The binder covered a surface of laminin subunit alpha from Eumalacostraca made of short strands and neighbouring loops, where charged side chains mingled with a few hydrophobic ones and exposed backbone.

Target sequence: MCASGYHGKATKGTPYDCLICACPLPSKTNNFAESCDFLDDGQSIRCDCKEGYVGERCEHCAAGYYGQPEILGQRCQPCQCNENINPNDLDACDYITGHCLTCLNNTYGNACERCAPGYFGDAIALKNCEHHCLAYQHTWSQDI

Starting design, a helical minibinder of 70 residues: QQYSKEEEQQLYNILLQQYLKEHPEYAEAVKKAKKSKNSSSAKAKERKLRLKWQLDYEVRKPIRRLRQQQ

The target's strands offered R46 and D48, and its loops presented one patch around V54, H60 and A63 and another around N88, L90, D91 and Y95. The binder's third helix made most of the starting contacts. All structures and effects on binding described here were computed, not measured. Each round mutated the best design so far, called the template, and residues belong to the binder unless assigned to the target.

## Round 1

K5M+R47H+W53T altered two helices. In helix 1, K5 had grazed target D40. In helix 3, R47 had formed a salt bridge with target D91, and W53 had rested on target V54, G55 and H60. With these mutations, predicted association with the target deteriorated, and the template was kept. The variant could not be placed reliably, so no contact or single mutation could be blamed.

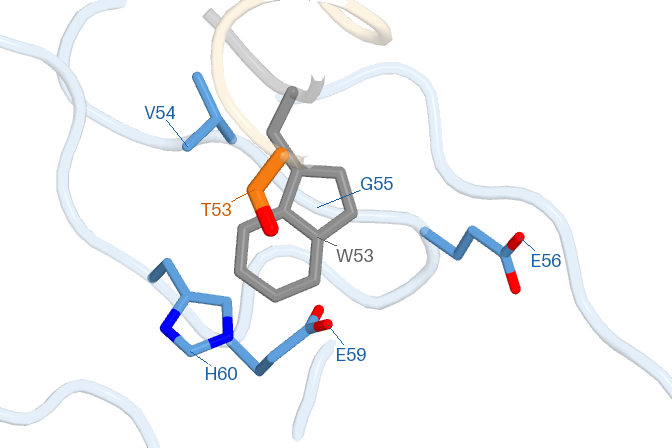
W53T beside target V54, G55 and H60, with the old side chain gray, the new one orange and target residues blue. Dashes in these pictures mark polar contacts in a single prediction; a bond that most other predictions lack is treated as absent in the text.

## Round 2

Q54L replaced a helix 3 amide that had hydrogen-bonded to the backbone of target A63 and touched target L90. With Q54L in place, the binder was predicted to underperform the template. No dependable pose emerged, but leucine's side chain cannot form hydrogen bonds, so losing the backbone link was a plausible cause.

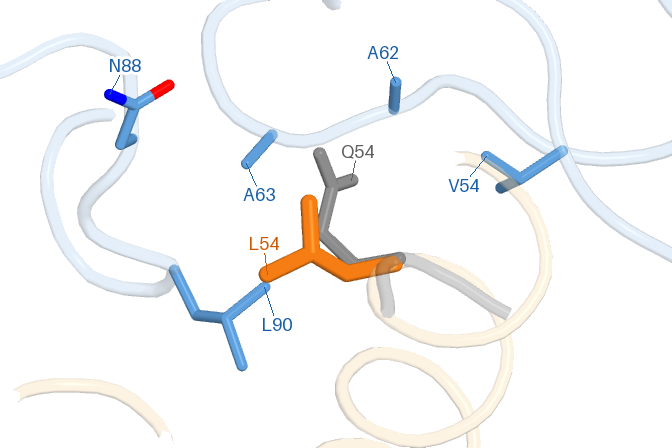
Q54L near target V54, A63 and L90.

## Round 3

R47M removed the charge that had paired with target D91. Carrying it, the binder was essentially unchanged in computed binding, and the template kept R47. Although the variant's placement was uncertain, the result suggested that this salt bridge contributed little.

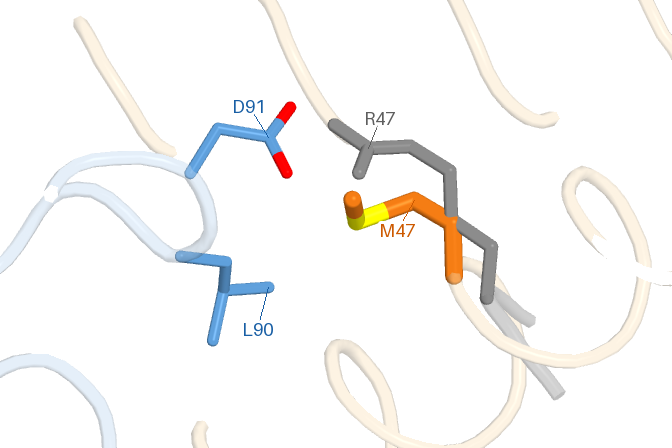
R47M near target L90 and D91.

## Round 4

R64H shortened a residue late in helix 3 that had formed a salt bridge with target D48. With R64H, modelled association seemed to hold, but the mutation was not adopted. The pose was again unresolved, though arginine here appeared dispensable in this template.

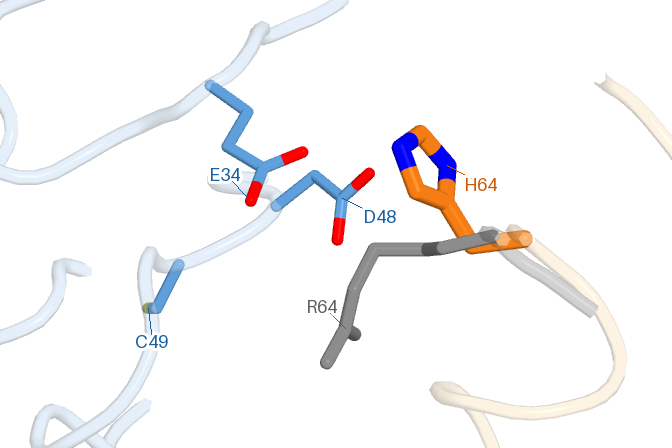
R64H, laid onto the earlier design's pose, near target E34, D48 and C49.

## Round 5

W53D+Q54N changed neighbours in helix 3. W53 had covered target V54, G55 and H60, while Q54 had reached target A63 and L90. With the pair in place, the binder was predicted to outbind the template, and replaced it.

D53 still lay against target V54 and G55 and added a hydrogen bond to target H60, despite the like charge of target E59 nearby. N54 preserved the bond to the backbone of target A63. Elsewhere, L49 met target H60 and Y57 met target C49, while Y26 left target L90. Smaller polar side chains may have let the helix settle closer, though this round did not separate their effects.

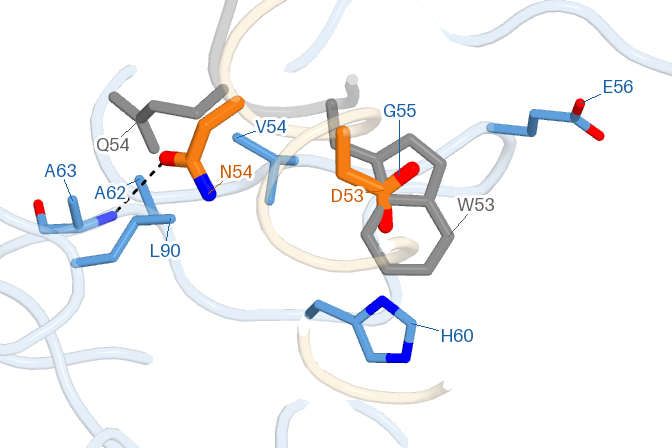
W53D+Q54N among target V54, G55, H60, A63 and L90.

## Round 6

E8D+D53E+Y57F+R67F came next. E8 in helix 1 and R67 in helix 3 had both been near target R46, D53 had bonded to target H60, and Y57 had leaned on target C49 and V54. Carrying these mutations, the binder was impaired in predicted binding, and the set was dropped.

D8 gained a salt bridge with target R46, E53 and F57 kept their predecessors' contacts, and F67 found no lasting partner. L49 lost target H60. The longer acid at 53 may have fitted less well, but the contacts gave no clear explanation.

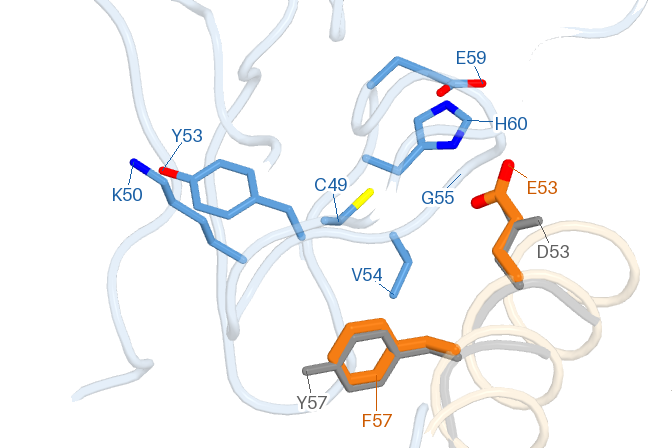
D53E+Y57F near target C49, V54, E59 and H60.

## Round 7

P62A replaced a helix 3 proline that had no stable contact with the target. With P62A, computed association improved, and the variant became the template. A62 also stayed clear of the target, but E25 gained a hydrogen bond to target N86, and R67 was no longer close to the like charge of target R46. Proline interrupts helical hydrogen bonding, so alanine probably helped indirectly through a more regular helix.

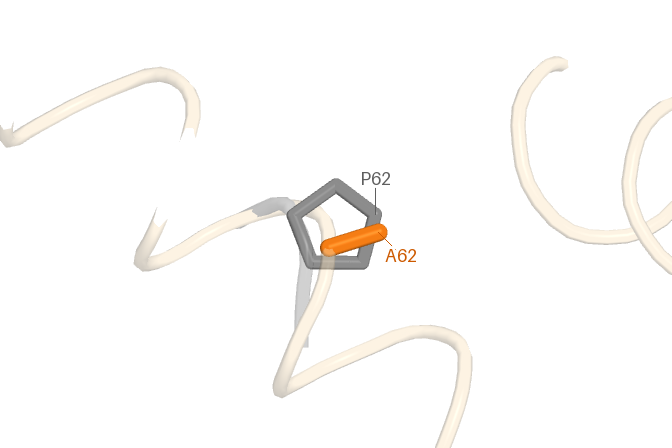
P62A, with no target residue close enough to be drawn.

## Round 8

D53W restored tryptophan where aspartate had touched target V54 and G55 and bonded to target H60. With D53W in place, the binder was expected to underperform the template, so D53 stayed. The ring covered all three residues but lacked the hydrogen bond, and packing was lost between L49 and target H60 and between R50 and target L90. This site apparently valued a compact hydrogen-bonding group over bulk.

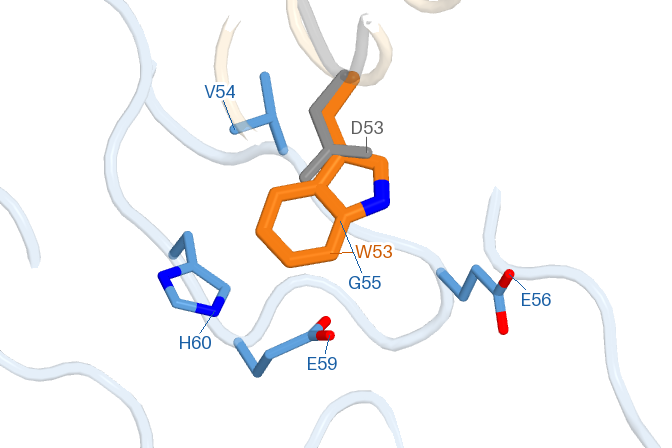
D53W beside target V54, G55, E59 and H60.

## Round 9

R47I+Y57N removed the arginine paired with target D91 and the ring lying on target V54. Carrying both, the binder was severely impaired in predicted binding, and neither was kept. There was no trustworthy pose to inspect. Since R47M had been tolerated, suspicion fell on losing the aromatic cover at 57, although isoleucine at 47 was not tested alone.

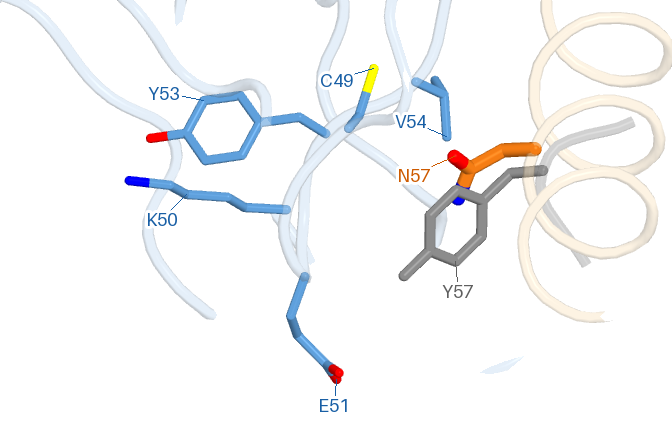
Y57N near target C49, E51 and V54.

## Round 10

Y26F took the hydroxyl from a helix 2 residue that had touched target N88 and hydrogen-bonded to its backbone. With Y26F, modelled association improved, giving a new template. F26 stayed against target N88 without the bond, and E25 now packed there too. Perhaps the hydroxyl's bond had not repaid the cost of stripping away its water.

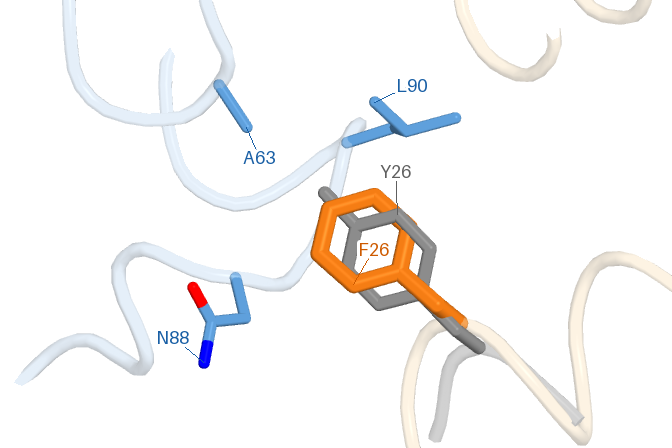
Y26F near target A63, N88 and L90.

## Round 11

F26Y+R50Q changed the ring beside target N88 and a helix 3 arginine that had lain along target L90 and Y95, bonding to the former's backbone. With both in place, the binder was predicted to fall far below the template, and they were discarded.

Y26 regained its backbone bond, while E25 lost its packing against target N88. Q50 kept both neighbours but lost the hydrogen bond. Undoing Y26F presumably cost something, and glutamine's shorter reach may have added to the loss.

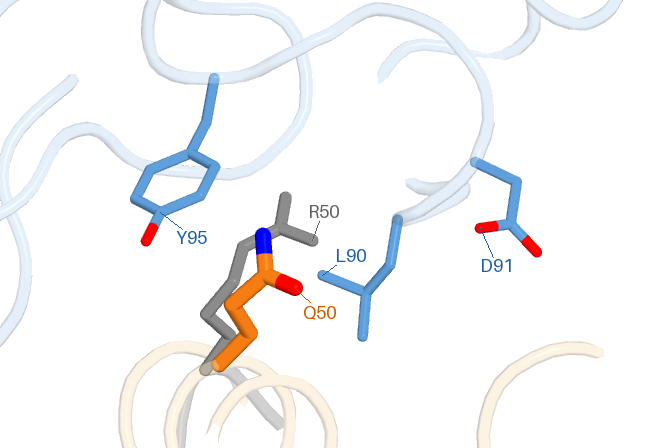
R50Q near target L90, D91 and Y95.

## Round 12

A33V+E46V+L49Q+R60Y spanned helices 2 and 3. A33 had no steady partner, E46 had hydrogen-bonded to target Y95, L49 had touched target H60, and R60 had pressed against the like-charged target R46. Carrying the set, the binder was improved in computed binding and became the template.

Y60 lay against target R46, which now formed a salt bridge with E8. V46 still touched target Y95, Q49 only brushed target H60, and V33 remained off the interface. Relief of charge repulsion was a reasonable explanation, but no mutation was isolated.

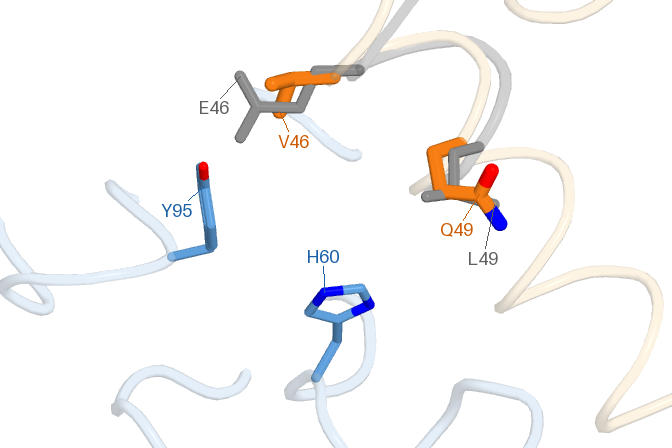
E46V+L49Q near target H60 and Y95.

## Round 13

N54V replaced the amide that had sat against target V54 and A62 and bonded to the backbone of target A63. With N54V, predicted association deteriorated, and N54 was retained. Valine made only glancing contact with target V54, A63 and L90. Together with Q54L, this suggested that the position needed a polar group able to reach the target backbone.

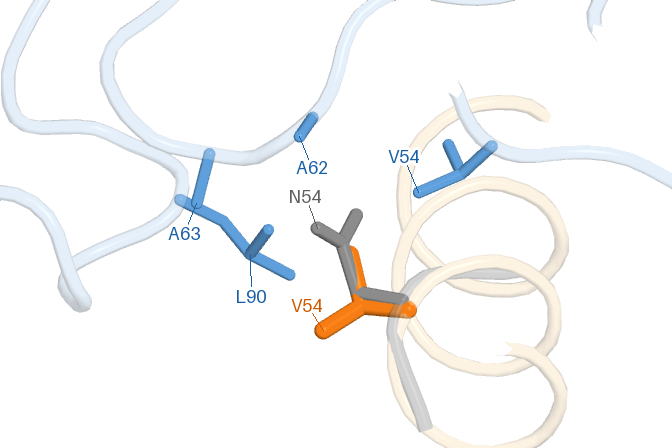
N54V among target V54, A62, A63 and L90.

## Round 14

E25D+F26G+R47E altered residues facing one target loop. E25 had touched target N88, F26 had covered target N88 and L90, and R47 had paired with target D91. With these in place, the binder was predicted to underperform the template by a wide margin, and they were rejected. No reliable pose was found. Glycine removes the ring and tends to loosen helices, while E47 might repel target D91, so several causes were possible.

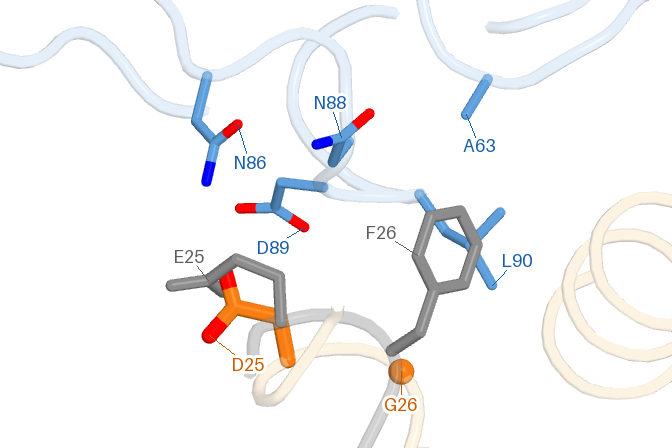
E25D+F26G, laid onto the earlier design's pose, near target N86, N88 and L90.

## Round 15

H23N+S39P+E58Y changed two loop residues and one in helix 3. H23 had skimmed target N88, and the others had no persistent target contact. Carrying these mutations, the binder was improved in modelled binding and took over as the template.

None of the new side chains engaged the target steadily, but K61 gained a salt bridge with target D48 and a hydrogen bond to the backbone of target C49. The benefit seemed indirect, perhaps from altered loop geometry or from freeing K61 of an attraction to E58, one helical turn away.

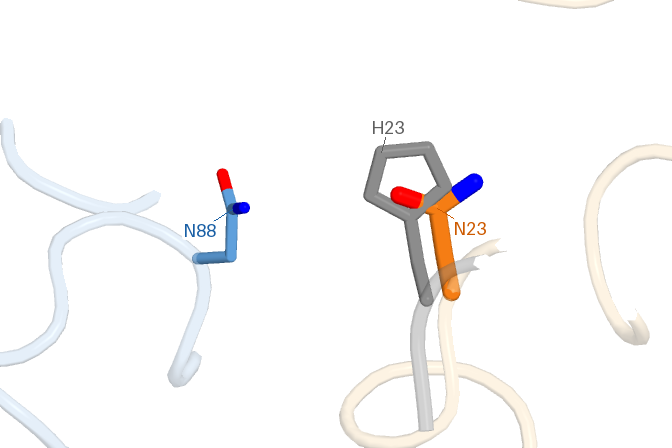
H23N near target N88.

## Round 16

A29V+D53K+Y57R involved helices 2 and 3. A29 had scarcely reached target L90, D53 had bonded to target H60, and Y57 had covered target C49 and V54. With this set, computed association deteriorated sharply, and the template stood.

K53 formed a salt bridge with target E59, as did K32 with target D91. R57 bonded to the backbone of target C49 and Y53, and V29 met target D89 and L90. However, the bond to target H60 vanished, E25 lost target N86 and N88, and F26 lost target L90. The new contacts apparently could not offset these losses and the missing ring.

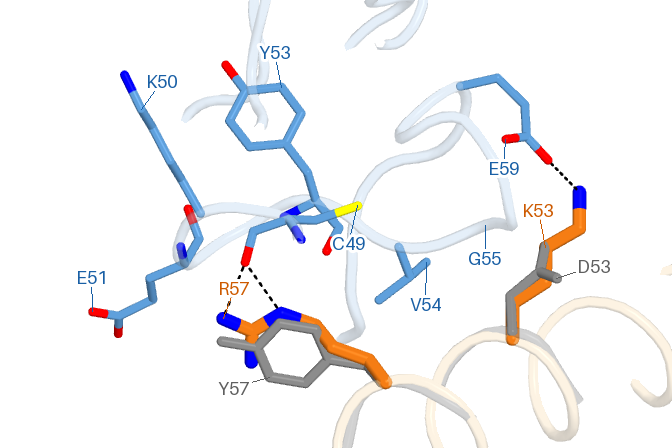
D53K+Y57R near target C49, Y53, V54 and E59.

## Round 17

E25D+K61Y+R64L shortened the acid lying against target N86 and N88 and replaced both basic residues paired with target D48. With these in place, the binder was expected to bind far less well than the template, and they were set aside. D25 kept the hydrogen bond to target N86, but neither Y61 nor L64 held on to the target. Leaving target D48 unpaired and losing K61's backbone bond was the likeliest cause, though E25D could have contributed.

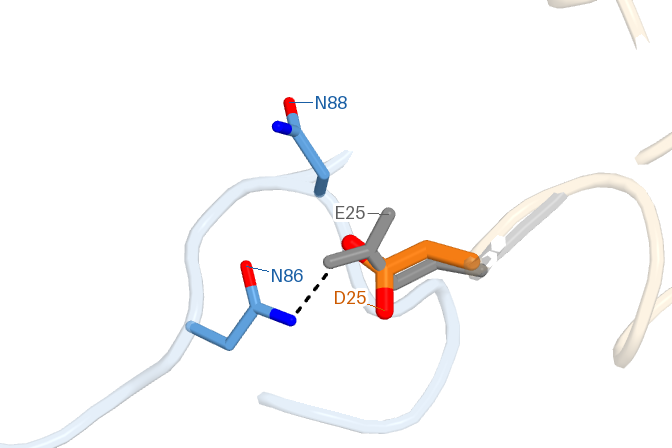
E25D beside target N86 and N88.

## Round 18

K31Q neutralised a helix 2 residue with no regular target contact. Carrying it, the binder was about unchanged in predicted binding, and the template kept K31. Q31 also stayed off the interface, which probably explained the tolerance, although F26 lost its contact with target L90.

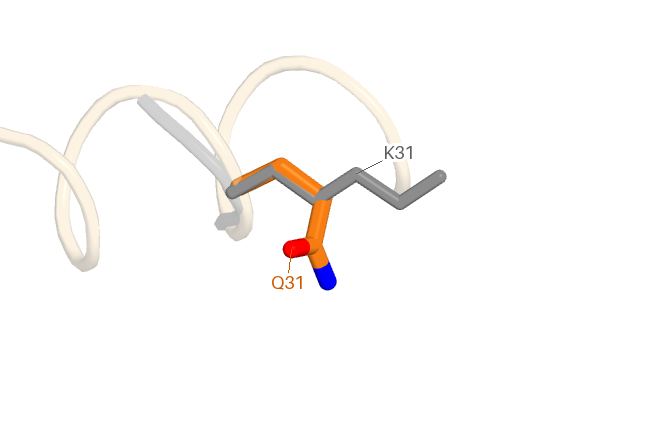
K31Q, with no target residue near enough to be drawn.

## The final design and what the predictions favored

The best design was the round 15 template, which had a confidently modelled interface and was predicted to bind far better than the start. It carried H23N+Y26F+A33V+S39P+E46V+L49Q+W53D+Q54N+E58Y+R60Y+P62A.

Final sequence: QQYSKEEEQQLYNILLQQYLKENPEFAEAVKKVKKSKNPSSAKAKVRKQRLKDNLDYYVYKAIRRLRQQQ

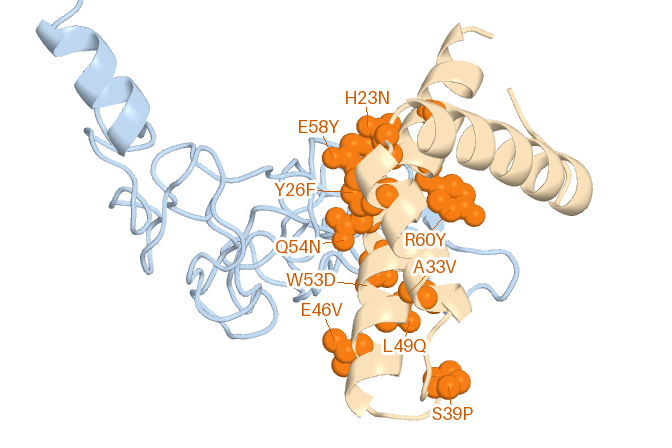
The final complex, with the target pale blue, the binder pale orange and side chains that differ from the start as orange spheres.

At the centre of helix 3, the predictions favored compact polar residues, with D53 bonding to target H60 and N54 to the backbone of target A63. Combined mutations also pointed to an aromatic ring at 57 over target C49 and V54, and to a long hydrogen-bond donor, R50, reaching the backbone of target L90. L51 and F26 packed against that leucine, with phenylalanine preferred to tyrosine at 26, while E25 engaged target N86 and N88.

Around the strands, the favored design matched charges: K61 and R64 met target D48, K5 met target D40, and E8 and a neutral Y60 met target R46. The predictions argued against proline at 62, tryptophan at 53 and aliphatic residues at 54. Less directly, they discouraged lysine or glutamate at 53, losing the rings at 26 or 57, and removing both positive charges beside target D48.